The target was a protein of peptidase inhibitor family I36, or possibly one domain of it, and the binder was a 125-residue nanobody.

Target sequence: MFIPRTKIRGAATAAAMAATLIGLGAGTAGAADWPPLQEGGYLYAGSNGSGTVTAVDLDDLGTCHTPSRASLSIQIVSGSRSVVVYSGAGCTGASWASGSLAQSNLPWAALSYRVVPA

Starting nanobody sequence: DVQLVESGGGLVQPGGSLRLSCAASGRTSSIVAMGWFRQAPGKEREFVVAIYRDGTTYDAVSLEGRFTISRDNAKNTVYLQINSLRPEDTAVYYCASEVDLGYSGGYYRGFTSYWGQGTLVTVSS

Predicted structure:
Amino acid sequence: MFIPRTKIRGAATAAAMAATLIGLGAGTAGAADWPPLQEGGYLYAGSNGSGTVTAVDLDDLGTCHTPSRASLSIQIVSGSRSVVVYSGAGCTGASWASGSLAQSNLPWAALSYRVVPA
Amino acid sequence: DVQLVESGGGLVQPGGSLRLSCAASGRTSSIVAMGWFRQAPGKEREFVVAIYRDGTTYDAVSLEGRFTISRDNAKNTVYLQINSLRPEDTAVYYCASEVDLGYSGGYYRGFTSYWGQGTLVTVSS
């Protein structure tokens, strides 16, 4: 379960360092705490922002992306964008929209996504 | 639906402080987060600060801790306290809410964002 915190500053180094550490294959966010929220879109292979991160290019509108790993959670902070995730590859199957200010586990493993205006 | 009304913008001098308010109405029980963004002329809206339902807050590091969000649950209102105002803080400040659309039509629909109309903050000497 999410551990309550009174304040978390978005730190460029913290979120970027979590992405870098995921490249090593080690467990990330091991205490089930979410990474610090920062501007951008981030899909995570594990729950609660854990595991390998896919950084979403929020400027790439409409393009379907099928990463090599399924995603189980998302963080997004954007002034203008939302991410739609799909249960199947190639943006097929069930869909689920993130909105612009979300930190959530996904209802199922997402195999693909696209960016839409929010 | 959720409606958001910002207030408290105005003209302030550098070094001053200002408090913005955002009152939410409508289906407020579905709000999972509220936050503030700002848009300077010719730029995209950028993140300032957010508060989630559990009370956890996040702020943009580039703003150096000068922006603080707080919430009054009884009034469905969030506040943005802006300290040590600088000319580059001049912008329209938008309140946002993230709303869980829930389960409908046999499936979970995800979240959507609602935005206020914005309140102008102008910092000039």

The site centred on target residues Trp96 to Ser104, two strands joined by a short loop, and extended to Val77, Ser78, Gly79, Leu37 and Glu39. Numbering is sequential along each chain rather than by an antibody scheme.

All structures and outcomes were computed, with a model's score for the interface standing in for an assay. Each variant was made from, and compared with, the best design so far, called the template.

## Variant 1: R109P

Arg109, in the binder's CDR3, made a backbone-to-backbone hydrogen bond with target Ala97. Its replacement by proline was predicted to be beneficial, and R109P entered the template. The bond survived, although the pose shifted. Proline restricts backbone rotation, so it may have steadied the loop in a suitable shape.

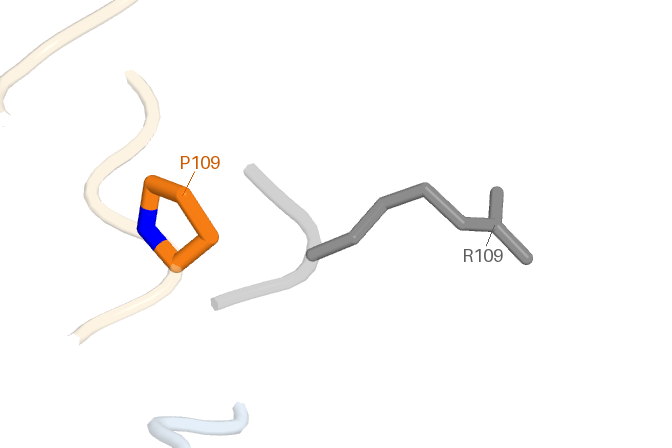
The R109P mutation, with no target residue near enough to draw; close-ups show the old side chain in gray, the new in orange and target residues in blue. Only one of the repeated predictions is pictured each time, with dashes for its possible hydrogen bonds; the text counts only contacts that most of the models share.

## Variant 2: F111W

Phe111 of CDR3 lay against target Trp96, Ala102 and Ser104, and its backbone bonded to Ala97. Tryptophan was predicted to be neutral, and the template stood. The larger ring kept these contacts, suggesting room for it. Elsewhere, binder Glu98 lost a hydrogen bond to target Ser100, while a like-charge pairing of binder Glu44 with target Asp59 disappeared.

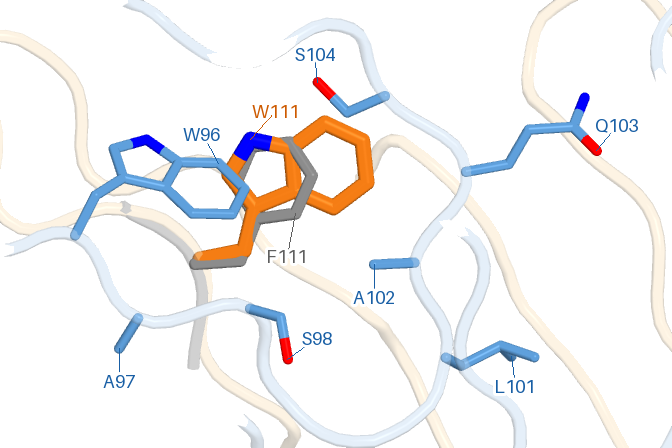
F111W beside target Trp96, Ala97, Ala102 and Ser104.

## Variant 3: F111Y

This mutation added a hydroxyl to the same ring, which rested on target Trp96, Ala102 and Ser104. The variant was inferior by the score and was set aside. Tyrosine retained the contacts, reached Ser98 and hydrogen-bonded to Ser104, but the pose moved. Accommodating the hydroxyl may have cost more than its bond returned.

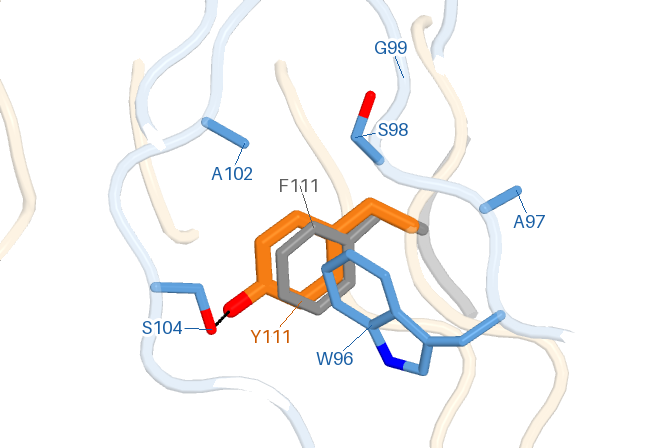
F111Y near target Trp96, Ser98, Ala102 and Ser104, with the old binder laid onto the new pose.

## Variant 4: G110D

Gly110 of CDR3 only grazed target Trp96 and Ala97. With aspartate there, computed binding fell steeply, and the mutation was rejected. No reliable pose emerged, so contacts could not explain the loss. Glycine may have supplied a close fit or a backbone conformation unavailable to residues with side chains.

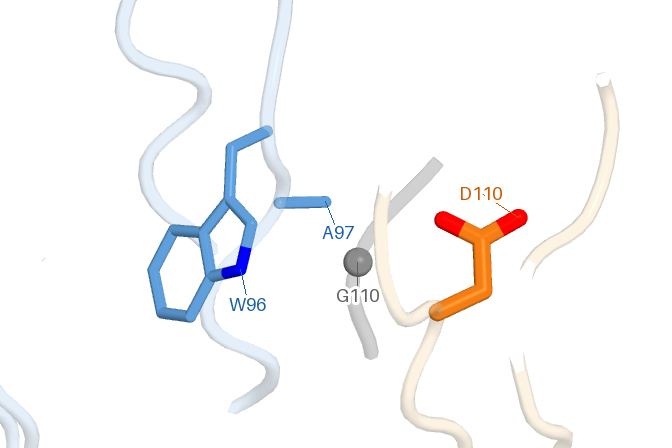
G110D next to target Trp96 and Ala97.

## Variant 5: E98N

In CDR3, Glu98 contacted target Gly99 and Leu101 and hydrogen-bonded to the backbone of Ser100 and Leu101. Asparagine was expected to enhance affinity, and E98N joined R109P in the template. It preserved those interactions and added a bond to the backbone of target Ser98. A compact, neutral amide can both donate and accept hydrogen bonds, which probably suited this loop better than a carboxylate did.

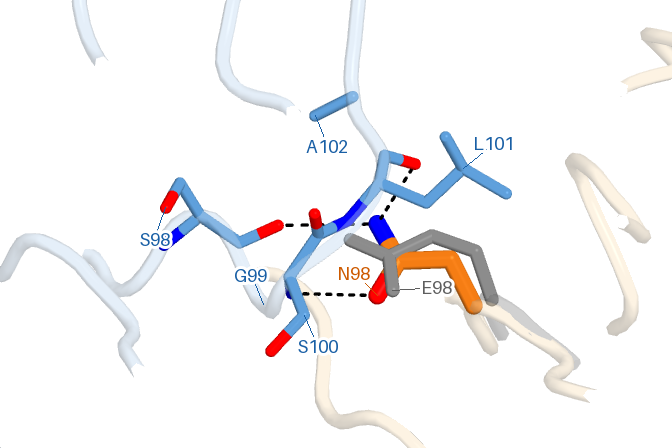
E98N with target residues Ser98 to Ala102.

## Variant 6: Y108V

The ring of Tyr108, also in CDR3, rested on target Trp96 and Pro107. Valine was predicted to be harmful and was not kept. It merely brushed Ser95 and Trp96, apparently too short to replace the aromatic packing. Binder Tyr58 gained contact with target Ile8, and binder Asp59 a salt bridge to target Lys7, without making up the loss.

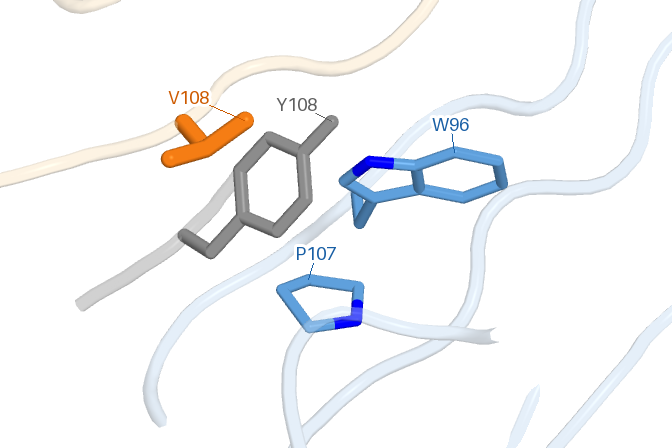
Y108V alongside target Trp96 and Pro107.

## Variant 7: A50D

Ala50 of CDR2 sat against target Leu101. Aspartate was expected to reduce affinity greatly, so alanine stayed. The new residue still touched Leu101, as binder Phe37 now did, but binder Arg45 left target Gly79 and binder Asn98 lost its bond to Ser100. Pressing a charge against a hydrophobic side chain was the likely cost.

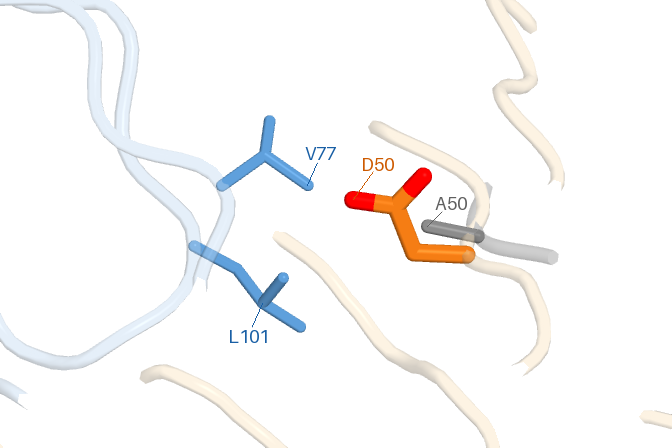
A50D near target Val77 and Leu101.

## Variant 8: T112Y

Thr112 of CDR3 made only slight contact with target Gly99. The tyrosine variant was far inferior by the score and was discarded. It could not be placed on the target with confidence. A bulky ring may have crowded the target loop, although no contacts were available to confirm this.

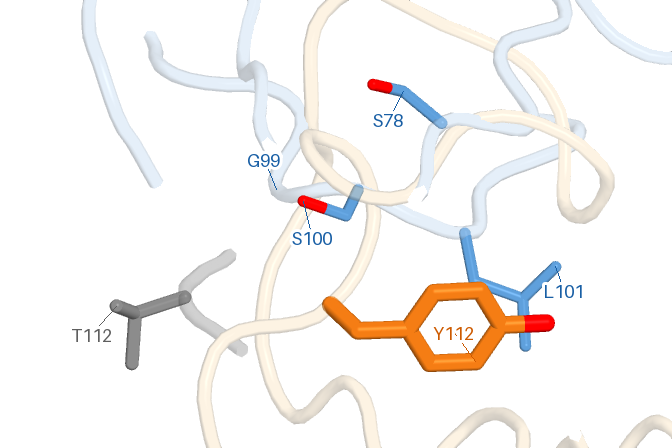
T112Y near target Ser78, Gly99, Ser100 and Leu101, with the variant laid onto the earlier pose.

## Variant 9: G110F

Phenylalanine replaced the glycine that skimmed target Trp96 and Ala97. It was predicted to be strongly deleterious and was dropped. The ring met Ala97, and in a shifted pose binder Pro109 gained packing and a backbone hydrogen bond with Trp96. However, binder Tyr108 lost Trp96, and Phe111 lost Ala102 and Ser104. Making room for a side chain seemed to dislodge the neighbouring rings.

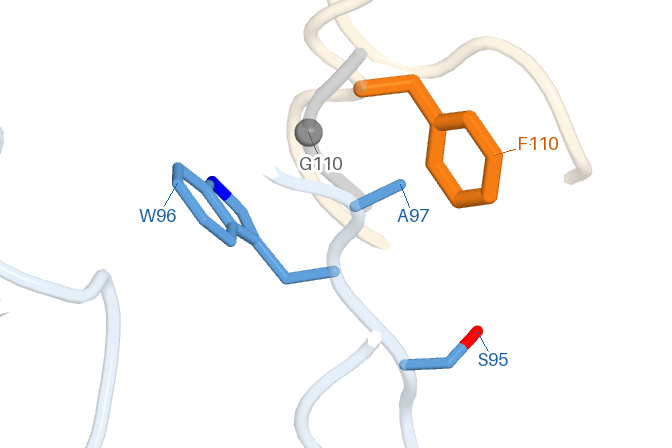
G110F beside target Ser95, Trp96 and Ala97.

## Variant 10: Y107W

Tyr107 of CDR3 formed a hydrogen bond with target Ser95. Computed binding went down with tryptophan, and tyrosine was retained. The new ring scarcely reached Ser95 and made no bond to it, suggesting that polar geometry mattered more here than aromatic area.

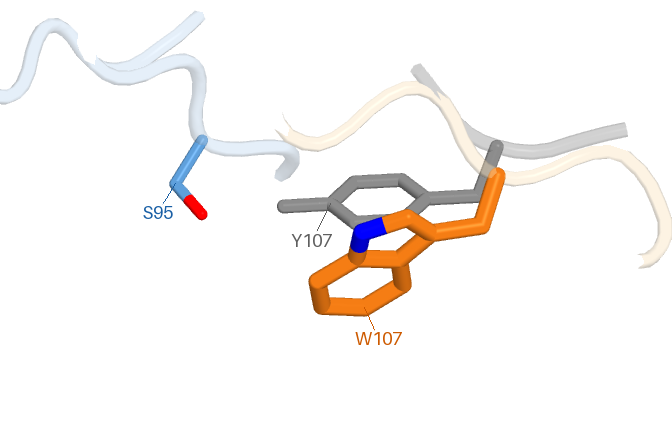
Y107W with target Ser95.

## Variant 11: F111T

In this template, Phe111 covered target Trp96, Ser98, Ala102 and Ser104. Threonine was expected to reduce affinity and was not adopted. It kept the backbone bond to Ala97 and added bonds to the backbone of Ser98 and Gly99, but gave up the packing. Together with the tryptophan and tyrosine results, this suggested that a large, mostly nonpolar ring was worth more than extra hydrogen bonds.

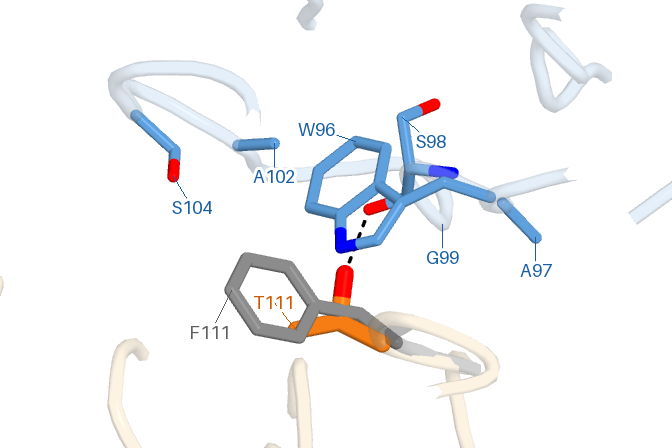
F111T among target Trp96, Ala97, Ser98, Gly99, Ala102 and Ser104.

## Variant 12: T112N

Asparagine took the place of Thr112, which lightly touched target Gly99. The mutation was predicted to be harmless, but offered no gain, and the template was unchanged. Asparagine made no persistent target contact. The position therefore appeared to contribute little directly, accepting a small polar residue but not the bulk of tyrosine.

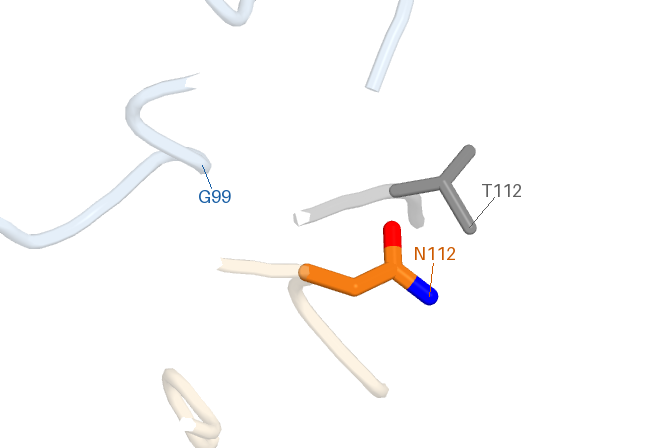
T112N near target Gly99.

## Variant 13: G110D

Aspartate again replaced Gly110, at the edge of target Trp96 and Ala97, this time in a template carrying E98N. It was predicted to be very harmful, and glycine remained. Asp110 bonded to the backbone of Ala97, but binder Pro109 lost its own bond there, Tyr108 lost Trp96 and Phe111 lost Ala102. As with phenylalanine, one local gain apparently came at the expense of the surrounding loop.

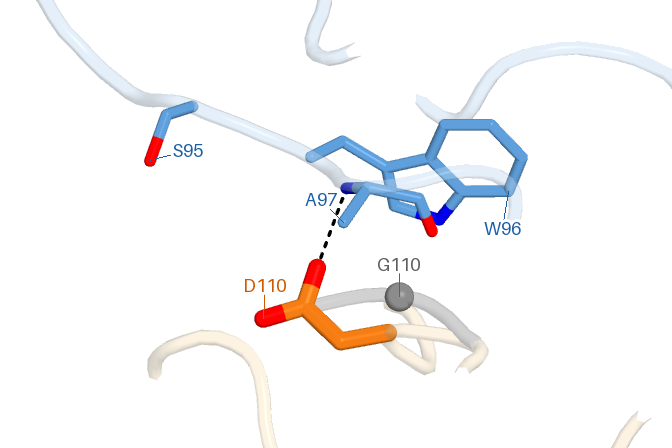
G110D alongside target Ser95, Trp96 and Ala97.

## Variant 14: N98W

Binder Asn98 bonded to the backbone of target Ser98, Ser100 and Leu101 and lay against Gly99 and Leu101. Tryptophan sent computed binding sharply down and was rejected. It touched Leu101 and Ala102 and kept the bonds to Ser98 and Leu101, but not Ser100. The pose shifted, parting binder Ala33 from Leu101 and Phe111 from Ser98 and Ala102. The ring was probably too large for a space that had held glutamate and asparagine.

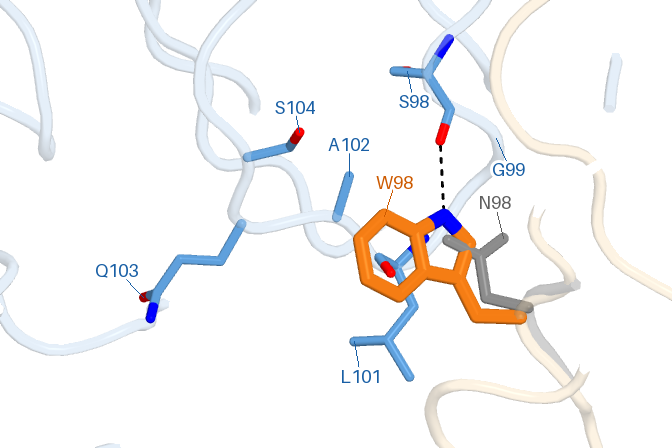
N98W near target Ser98, Gly99, Leu101 and Ala102, with the old binder laid onto the new pose.

## Variant 15: Y52F

Tyr52 of CDR2 packed against target Leu37, Ala102 and Gln103. The phenylalanine variant was superior by the score and became the template. Its contacts were the same, so they did not explain the gain. Removing the hydroxyl may have eased burial of the ring against a partly hydrophobic surface.

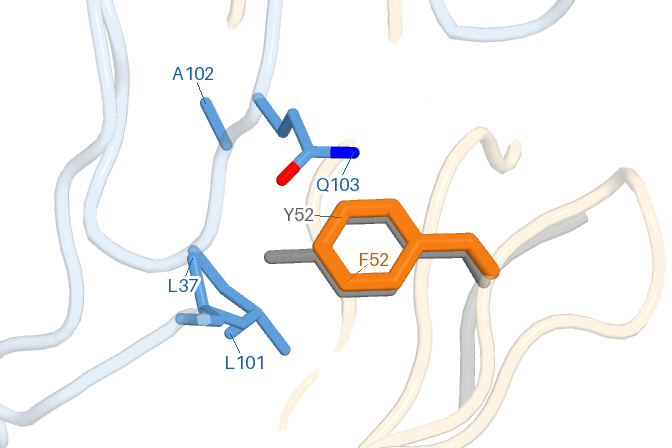
Y52F with target Leu37, Leu101, Ala102 and Gln103.

## The final design

The best design combined R109P, E98N and Y52F. It was far superior to the starting nanobody by the score, and its interface was predicted with confidence.

Final nanobody sequence: DVQLVESGGGLVQPGGSLRLSCAASGRTSSIVAMGWFRQAPGKEREFVVAIFRDGTTYDAVSLEGRFTISRDNAKNTVYLQINSLRPEDTAVYYCASNVDLGYSGGYYPGFTSYWGQGTLVTVSS

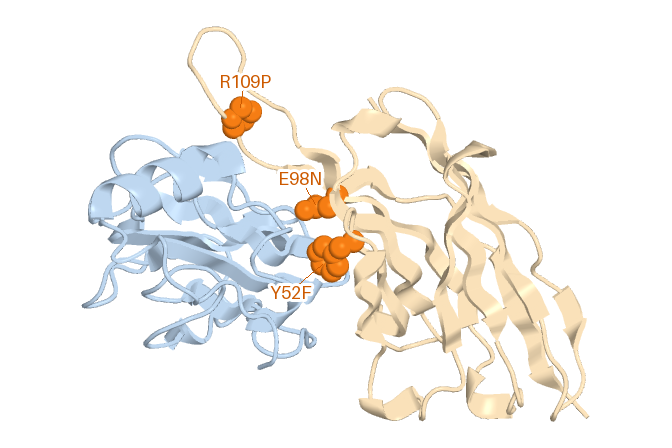
The final complex, with the target in pale blue, the binder in pale orange and side chains differing from the start as orange spheres.

## What the target wanted

The predictions favored a CDR3 that followed the target's backbone. At binder position 98, a compact neutral amide suited the backbone from target Ser98 to Leu101. Pro109 and Phe111 bonded to target Ala97 through their main chains, with glycine preferred between them. Position 108 favored a ring against target Trp96 and Pro107, position 111 phenylalanine or tryptophan over Trp96 and Ala102, and position 107 a tyrosine able to bond to Ser95.

In CDR2, the predictions favored small, nonpolar Ala50 against target Leu101 and phenylalanine at 52 against Leu37, Ala102 and Gln103. Binder Ala33, Phe37, Arg45, Phe47, Tyr58, Ser113 and Trp115 completed the modelled interface but were never varied.

The changes to avoid, by these predictions, were a side chain at 110, a negative charge at 50, bulky rings at 98 or 112, and hydroxyl-bearing residues at 111. A new hydrogen bond did not pay for itself when it came with lost packing or disturbed neighbours.